Mutating a minibinder against a bacterial DUF2442 domain-containing protein

The target was a bacterial DUF2442 domain-containing protein: MEKAHIVENLEITADEIRMKIDGKQHSFKIAEISQRLKKATQKEREYFEICPTGYGIHWPLIDEDLSIDGLLGIKHIPKRLKTKETTVK

The starting binder was: QEEYEIGKAEPIEKDEDGVVLTLKRIYPNLFRLKFVKDGEEFYVWVYIEDEEDLEIIIRKVIEILSGNVKEIIEALKKLAEEMDVPIEFRVRKQ

Predicted complex (target, then binder):
Amino acid sequence: MEKAHIVENLEITADEIRMKIDGKQHSFKIAEISQRLKKATQKEREYFEICPTGYGIHWPLIDEDLSIDGLLGIKHIPKRLKTKETTVK
Amino acid sequence: QEEYEIGKAEPIEKDEDGVVLTLKRIYPNLFRLKFVKDGEEFYVWVYIEDEEDLEIIIRKVIEILSGNVKEIIEALKKLAEEMDVPIEFRVRKQ
């Protein structure tokens, strides 16, 4: 399985999350990306797990998930079958 | 039509033993399934390019909920290997 993104060097300060994504340094304001992270203690923020395939980050202590595509503003829409609609229930 | 609202964790199934499967849409293509079995929290992340694959994965996860922890782990490994979409899971003590 090829990785979607390579995420390295995640650091969390009082108001920002910084990381290298696909070789480029990024900084995101916590208040702009997650209310749960904004309200969290620094200890809760610092305990995170990065998805090995690079799709997301999970914070177990506050049960928060962020999408790397979401942080970058990249939007993929799941496709539907062209000749047949998927029935919901 | 968007069936699942981004950021909202919803119960989508409850089995005979009372195990509740919840689904959260993290971003348009990224979903997280969660359930608790025998004191272990199971998290399953799925990246979907085709909506049909999400329904298939949900059905397969529902089928394994009746197993014990070891059987569920083995079934999740097999699911991640057989599907063409990225699937990752974690198991944590509750």

The structures and binding effects below, however plausible, were computed rather than measured.

The first variant changed the binder's Glu3 to Gln, Arg25 to Lys and Glu52 to Asn. Glu3 had no stable contact, while the others grazed target Pro78 and Leu81, respectively. With these mutations, binding would probably be about the same. The replacements also made little contact, suggesting peripheral positions. The starting binder remained the working design.

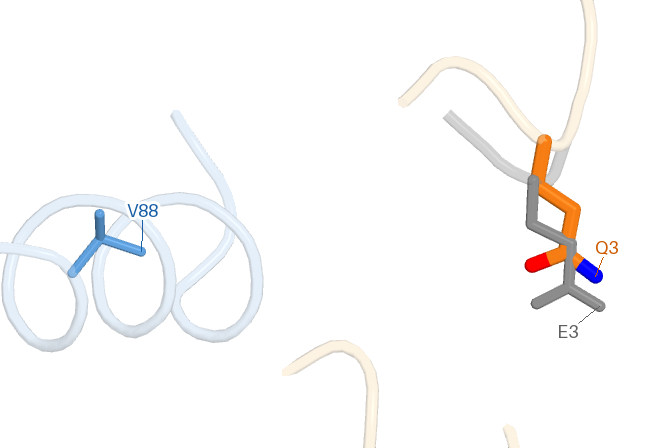
Glu3 to Gln with target Val88, showing the old side chain in gray, the new in orange and the target in blue. Only one of the repeated predictions is pictured each time, with dashes for its possible hydrogen bonds; a bond that most other predictions lack is treated as absent in the text.

Next came Ile48 to Met, Val85 to Leu and Pro86 to Glu, all in binder loops. Pro86 rested against target Met1 and Tyr55, while the others only brushed the target. This variant was predicted to bind far less strongly. The binder shifted and none of the new residues held a contact, perhaps because glutamate suited that nonpolar patch poorly.

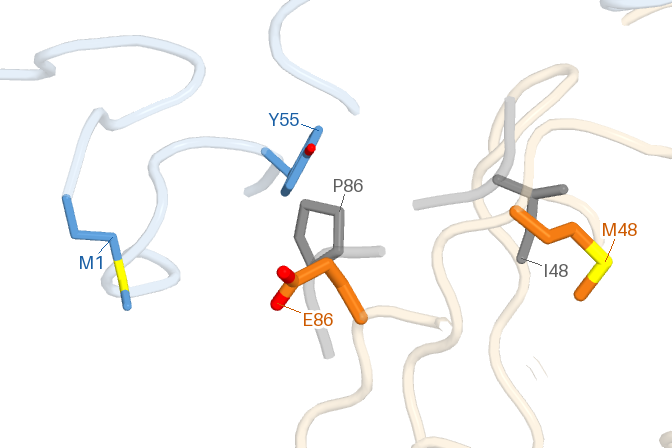
Pro86 to Glu and Ile48 to Met, with target Met1 and Tyr55.

Tyr43 to Glu and Trp45 to Phe altered two fourth-strand residues lying against target His58, with Trp45 also hydrogen bonding to target Asp65. Against the working design, the prediction was far worse. Phenylalanine could not donate that bond, and Glu43 brought negative charge near target Glu49 and Asp63. Either could have hurt.

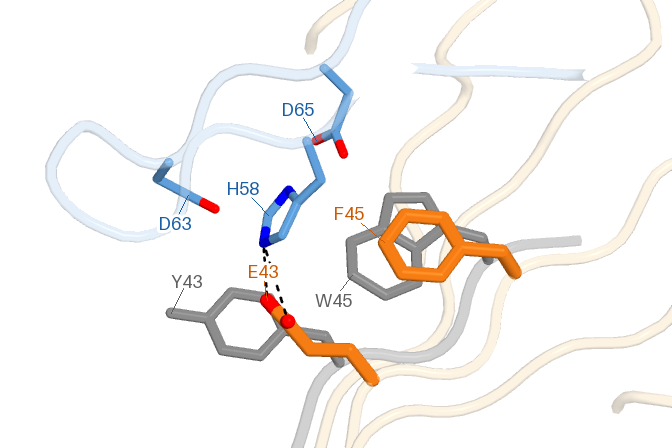
Tyr43 to Glu and Trp45 to Phe, with target His58, Asp63 and Asp65.

Another variant combined Glu3 to Tyr, Tyr43 to Arg and Pro86 to Met, the last two replacing partners of target His58, Met1 and Tyr55. Binding would probably be weakened. In a shifted pose, Met86 kept proline's contacts, while Arg43 traded His58 for a salt bridge with target Glu49, possibly a poor exchange.

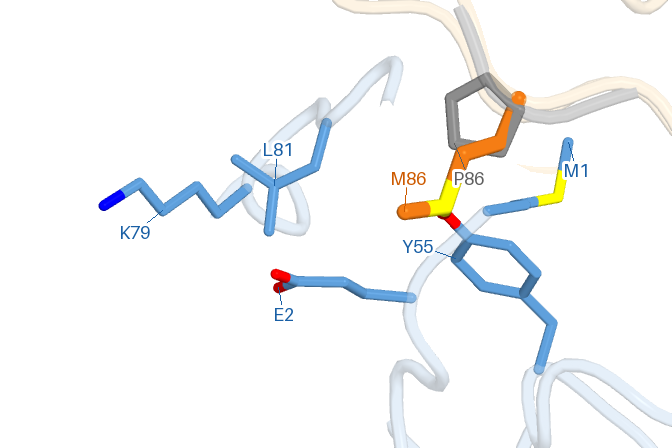
Pro86 to Met, with the old binder overlaid on the new pose, and target Met1 and Tyr55.

Lys24 to Glu, Tyr27 to Asp and Glu88 to Asp followed. On the second strand, Lys24 paired with target Asp65, and Tyr27 covered target Ser67, Asp69, Gly70 and Ile74. On the fifth, Glu88 hydrogen bonded to target Thr53. The mutated binder was expected to bind much more weakly. It moved, losing that salt bridge and the Thr53 bonds, and Asp27 sat near Asp69. Adding acids to an acidic surface probably contributed.

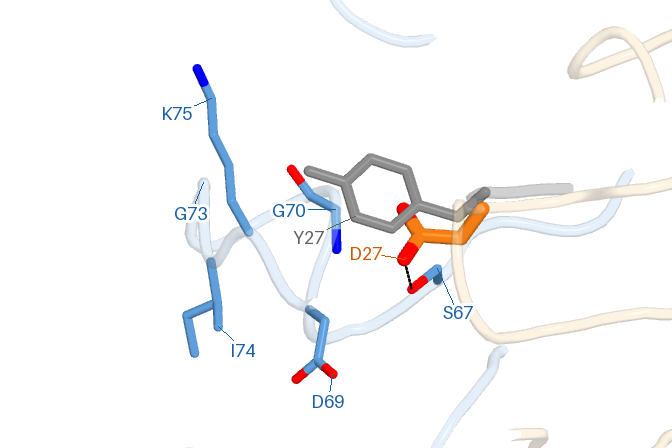
Tyr27 to Asp, with target Ser67, Asp69, Gly70 and Ile74.

Gln1 to Tyr, Arg32 to Tyr and Arg90 to Glu came together. Only Arg32, on the third strand, had firm contacts, bridging target Asp63 and Asp65. The computed result fell far below the working design. No reliable bound arrangement emerged, so blaming the lost positive charges was only a guess.

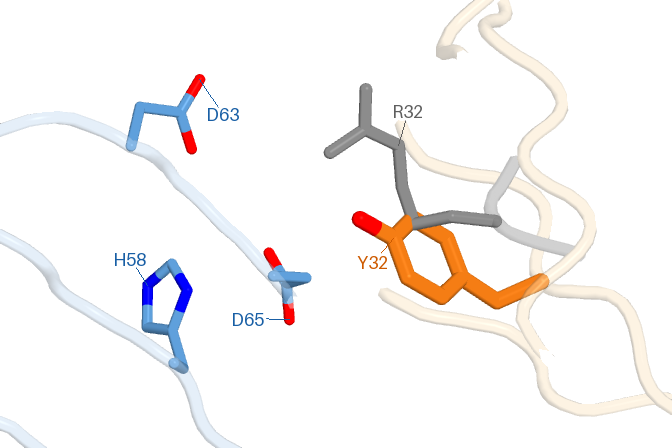
Arg32 to Tyr, with target His58, Asp63 and Asp65.

Leu30 to Tyr was paired with Asp84 to Asn. Leu30, on the third strand, touched target Tyr55 and Ser67, and loop residue Asp84 grazed target Met1. These mutations would probably improve binding, and the variant became the working design. Tyr30 kept leucine's partners and reached target Gly56, although binder Glu88 lost its hydrogen bonds to target Thr53. The larger ring plausibly filled the site better, but its effect was not separated from that of Asn84, which held no contact.

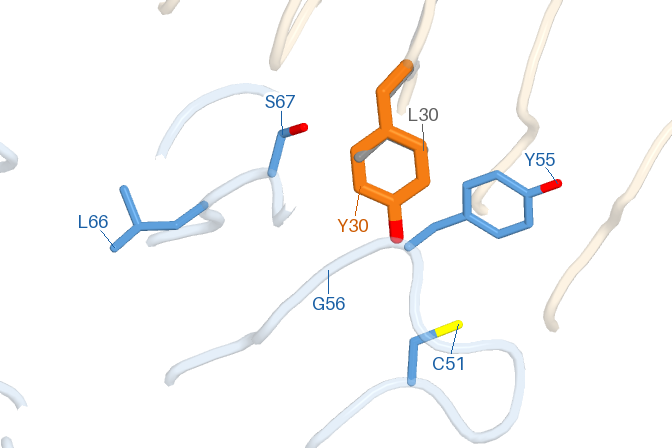
Leu30 to Tyr, with target Tyr55, Gly56 and Ser67.

The binder then received Arg25 to Ala, Arg32 to Pro and Glu49 to Leu. Arg25 was marginal, Arg32 held the target's aspartates, and loop residue Glu49 bonded backbone to backbone with target Lys79. Bearing these mutations, it was predicted to bind far more weakly. It could not be placed with confidence. Proline removed a charge and may also have disrupted the strand.

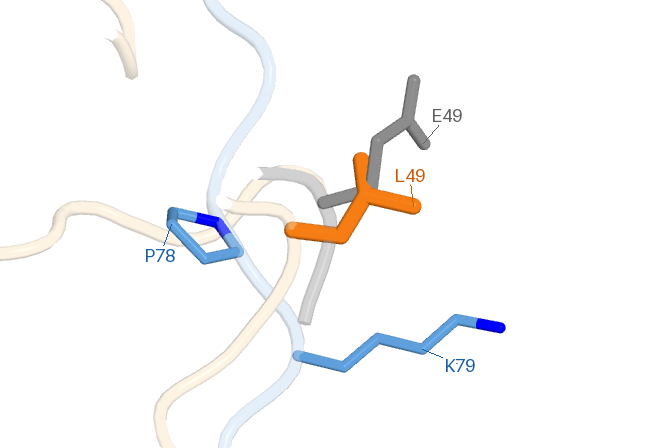
Binder Glu49 to Leu, overlaid on the earlier design's pose, with target Pro78 and Lys79.

Tyr27 to Leu and Tyr47 to Ser replaced two binder rings, one hydrogen bonded to the backbone of target Ile74, the other resting on target Tyr55. Relative to the working design, the prediction was much worse. Leu27 reached only target Ser67 and Gly70, and Ser47 held nothing, suggesting that the smaller side chains covered too little surface.

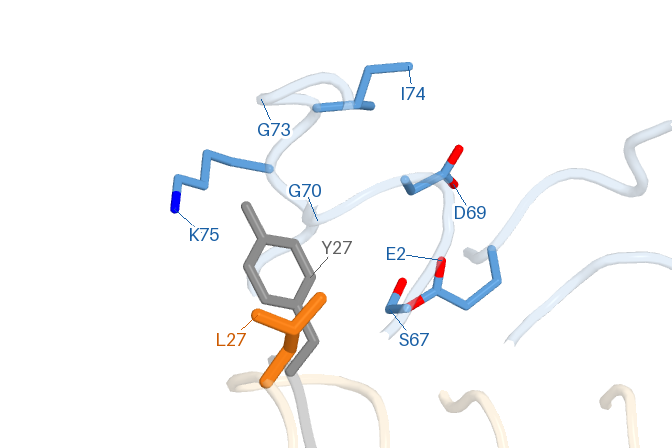
Tyr27 to Leu, with target Ser67, Gly70 and Ile74.

Lys24 to Glu returned alongside Arg90 to Tyr. In the working design, these residues formed salt bridges with target Asp65 and Glu49, respectively. Binding would probably be severely compromised. Glu24 faced Asp65 with the same charge, and Tyr90 merely leaned on Glu49, so electrostatics was the likely cause.

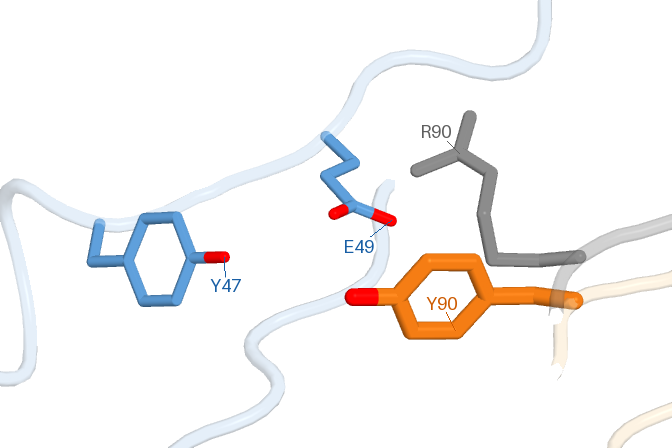
Arg90 to Tyr, with target Tyr47 and Glu49.

The next variant carried Glu2 to Phe, Arg32 to Lys and Arg90 to Tyr. Glu2 skimmed target Arg80, while both arginines paired with target acids. The binder was modelled as binding far less strongly. Lys32 kept the aspartate bridges, but the pose changed and Tyr90 offered target Glu49 a hydrogen bond in place of a charge pair. That exchange may have mattered, though it was not isolated.

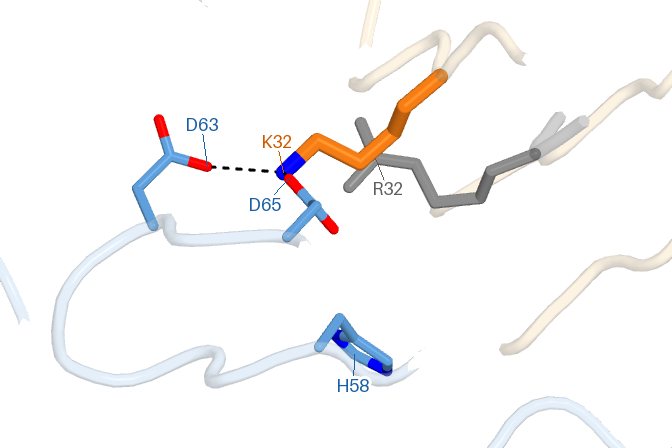
Arg32 to Lys, with target His58, Asp63 and Asp65.

Glu3 to Arg, Arg32 to Ile and Tyr47 to Ile changed binder residues that respectively brushed target Arg80, bridged the aspartates and touched target Tyr55. The prediction came out far behind the working design. Ile47 still met Tyr55, but Ile32 put hydrocarbon against target Asp65, and binder Trp45 left target His58. Losing the salt bridges was a likely cost.

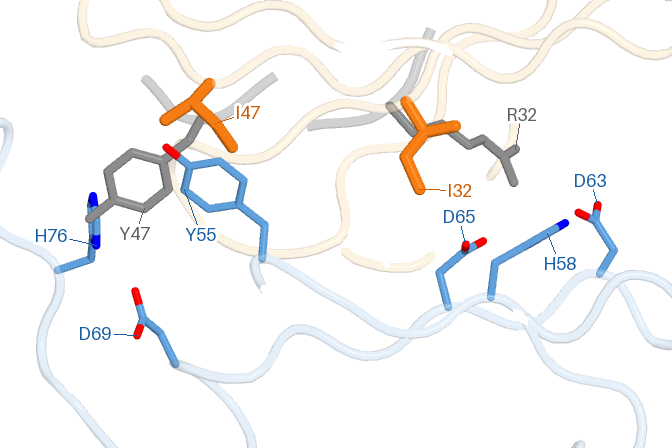
Binder Tyr47 to Ile and Arg32 to Ile, with target Tyr55, Asp63 and Asp65.

Lys24 to Arg, Ile64 to Leu and Glu88 to Ser came next. Lys24 engaged target Asp65 and the Asp63 backbone, helical Ile64 had no lasting contact, and Glu88 touched target Cys51 and Pro52. Binding would probably be improved, and this became the working design. Arg24 bridged both aspartates despite approaching target Arg36, while Ser88 kept only Pro52. Arginine's broad charged group may have suited the acid pair, though the other mutations could share the credit.

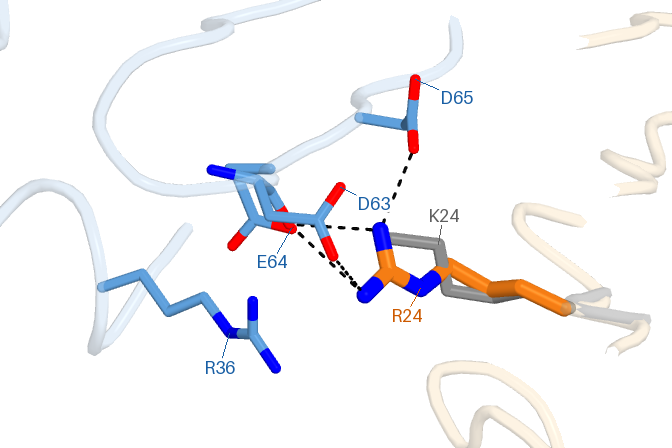
Lys24 to Arg, with target Arg36, Asp63 and Asp65.

Tyr27 to Leu, Trp45 to Tyr and Tyr47 to Arg replaced binder aromatics lying against target Ile74, His58 and Tyr55, respectively. With them, the binder was expected to bind much less strongly. No dependable pose was found, leaving lost aromatic packing as a tentative explanation.

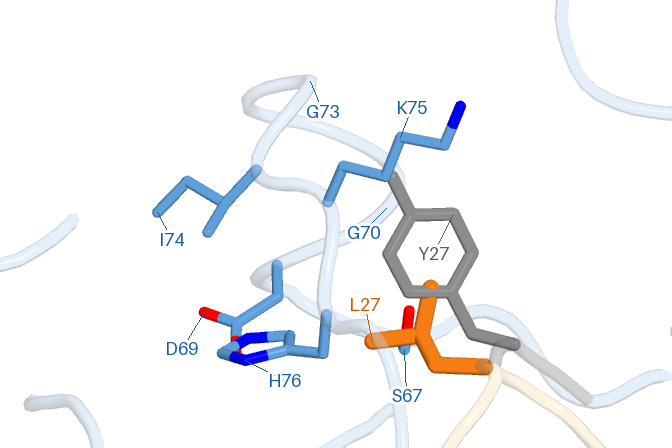
Tyr27 to Leu, with target Ser67, Asp69 and Ile74.

Asn29 to Gln, Arg32 to Asn and Ser88 to Glu were then combined. Loop residue Asn29 touched target His76 and Pro78, Arg32 held the aspartates, and Ser88 met target Pro52. Compared with the working design, the prediction was far poorer. Gln29 lost Pro78, Glu88 regained target Cys51, and Asn32 made no stable contact, probably being too short and lacking the charge.

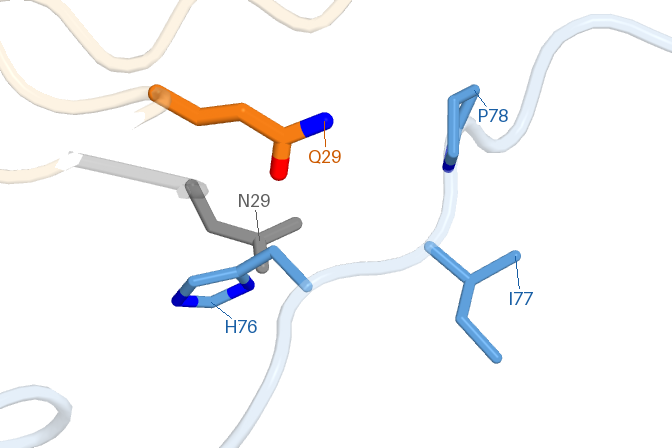
Asn29 to Gln, with target His76, Ile77 and Pro78.

Tyr30 to Phe and Arg32 to Met altered the third strand where it met target Tyr55, Gly56, Ser67 and the aspartates. Binding would probably be greatly reduced. Phe30 retained tyrosine's contacts, whereas Met32 only grazed target Asp65, pointing to the missing charge as the likelier cause.

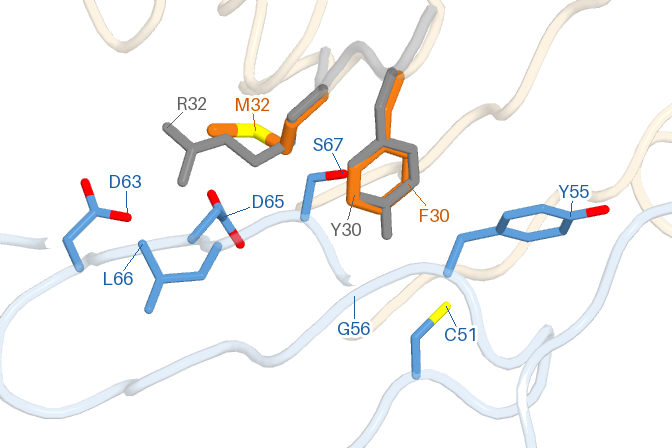
Tyr30 to Phe and Arg32 to Met, with target Tyr55, Asp63 and Asp65.

Arg24 to Glu and Tyr43 to His replaced partners of the target's aspartates and His58. This binder was predicted to bind far more weakly. Glu24 sat near target Asp65, presumably repelling it, and His43 only skimmed target Asp63. New hydrogen bonds from binder Tyr30 and Trp45 to His58 apparently did not compensate.

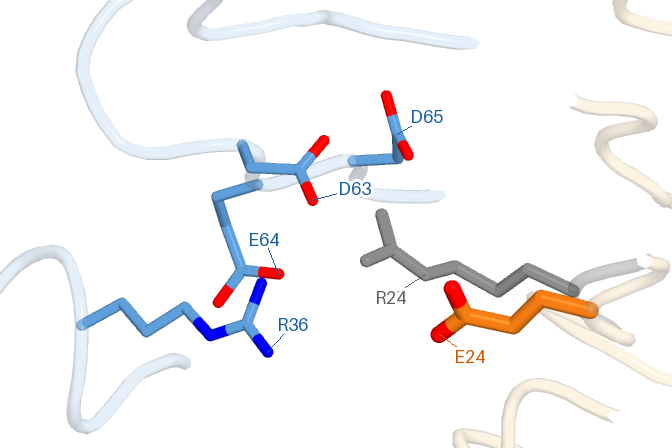
Arg24 to Glu, with target Arg36, Asp63 and Asp65.

Gln1 to Trp, Tyr27 to Phe and Arg90 to Tyr changed residues that respectively brushed target Leu81, bonded to the target's Ile74 backbone and paired with target Glu49. Against the working design, the computed outcome was far worse. The binder shifted, Phe27 lost Ile74, and Tyr90 spread over target Glu49, His58 and Pro60. That extra packing seemingly could not replace the lost polar interactions.

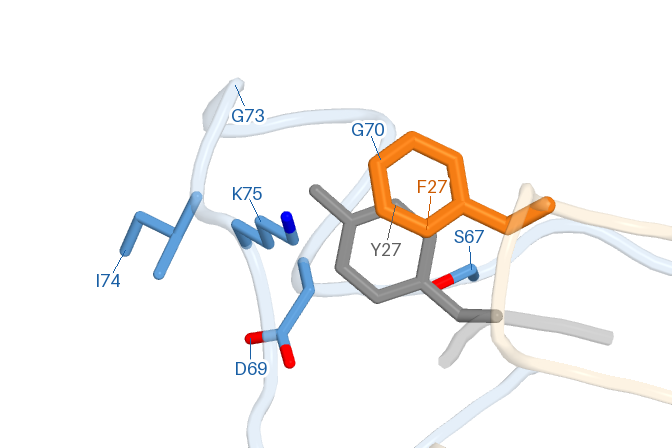
Tyr27 to Phe, with target Ser67, Gly70 and Ile74.

The best design overall carried Lys24 to Arg, Leu30 to Tyr, Ile64 to Leu, Asp84 to Asn and Glu88 to Ser. It had a confidently modelled interface and was predicted to bind far better than the start.

Its sequence was: QEEYEIGKAEPIEKDEDGVVLTLRRIYPNYFRLKFVKDGEEFYVWVYIEDEEDLEIIIRKVIELLSGNVKEIIEALKKLAEEMNVPISFRVRKQ

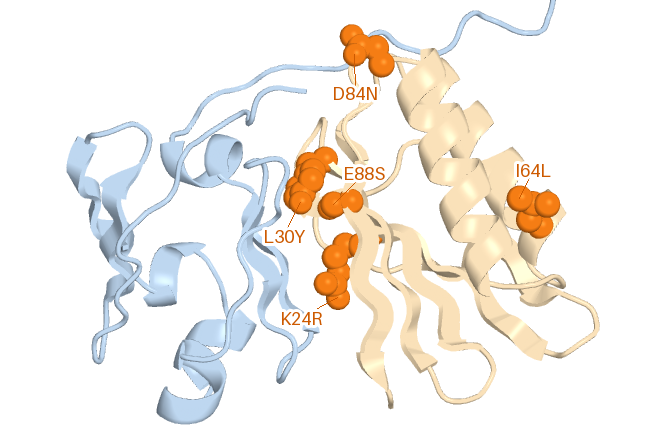
The final complex, with the target pale blue, the binder pale orange and side chains differing from the start as orange spheres.

The predictions favored positive charge facing the target's acids: binder Arg24, Arg32 and Lys34 at the Asp63 and Asp65 patch, and Arg90 and Arg92 at Glu49. They also favored binder aromatics, with Tyr30 and Tyr47 on target Tyr55, Tyr43 and Trp45 on target His58, and Tyr27 offering its hydroxyl to the target's Ile74 backbone. Nonpolar Pro86 covered target Met1 and Tyr55, while binder Glu49 and Glu51 held target Lys79 through backbone bonds. The predictions argued against acids at binder positions 24, 27, 43 and 86, neutral residues at 32 and 90, and trimming the aromatics. Every variant combined mutations, so each of these preferences remained an inference.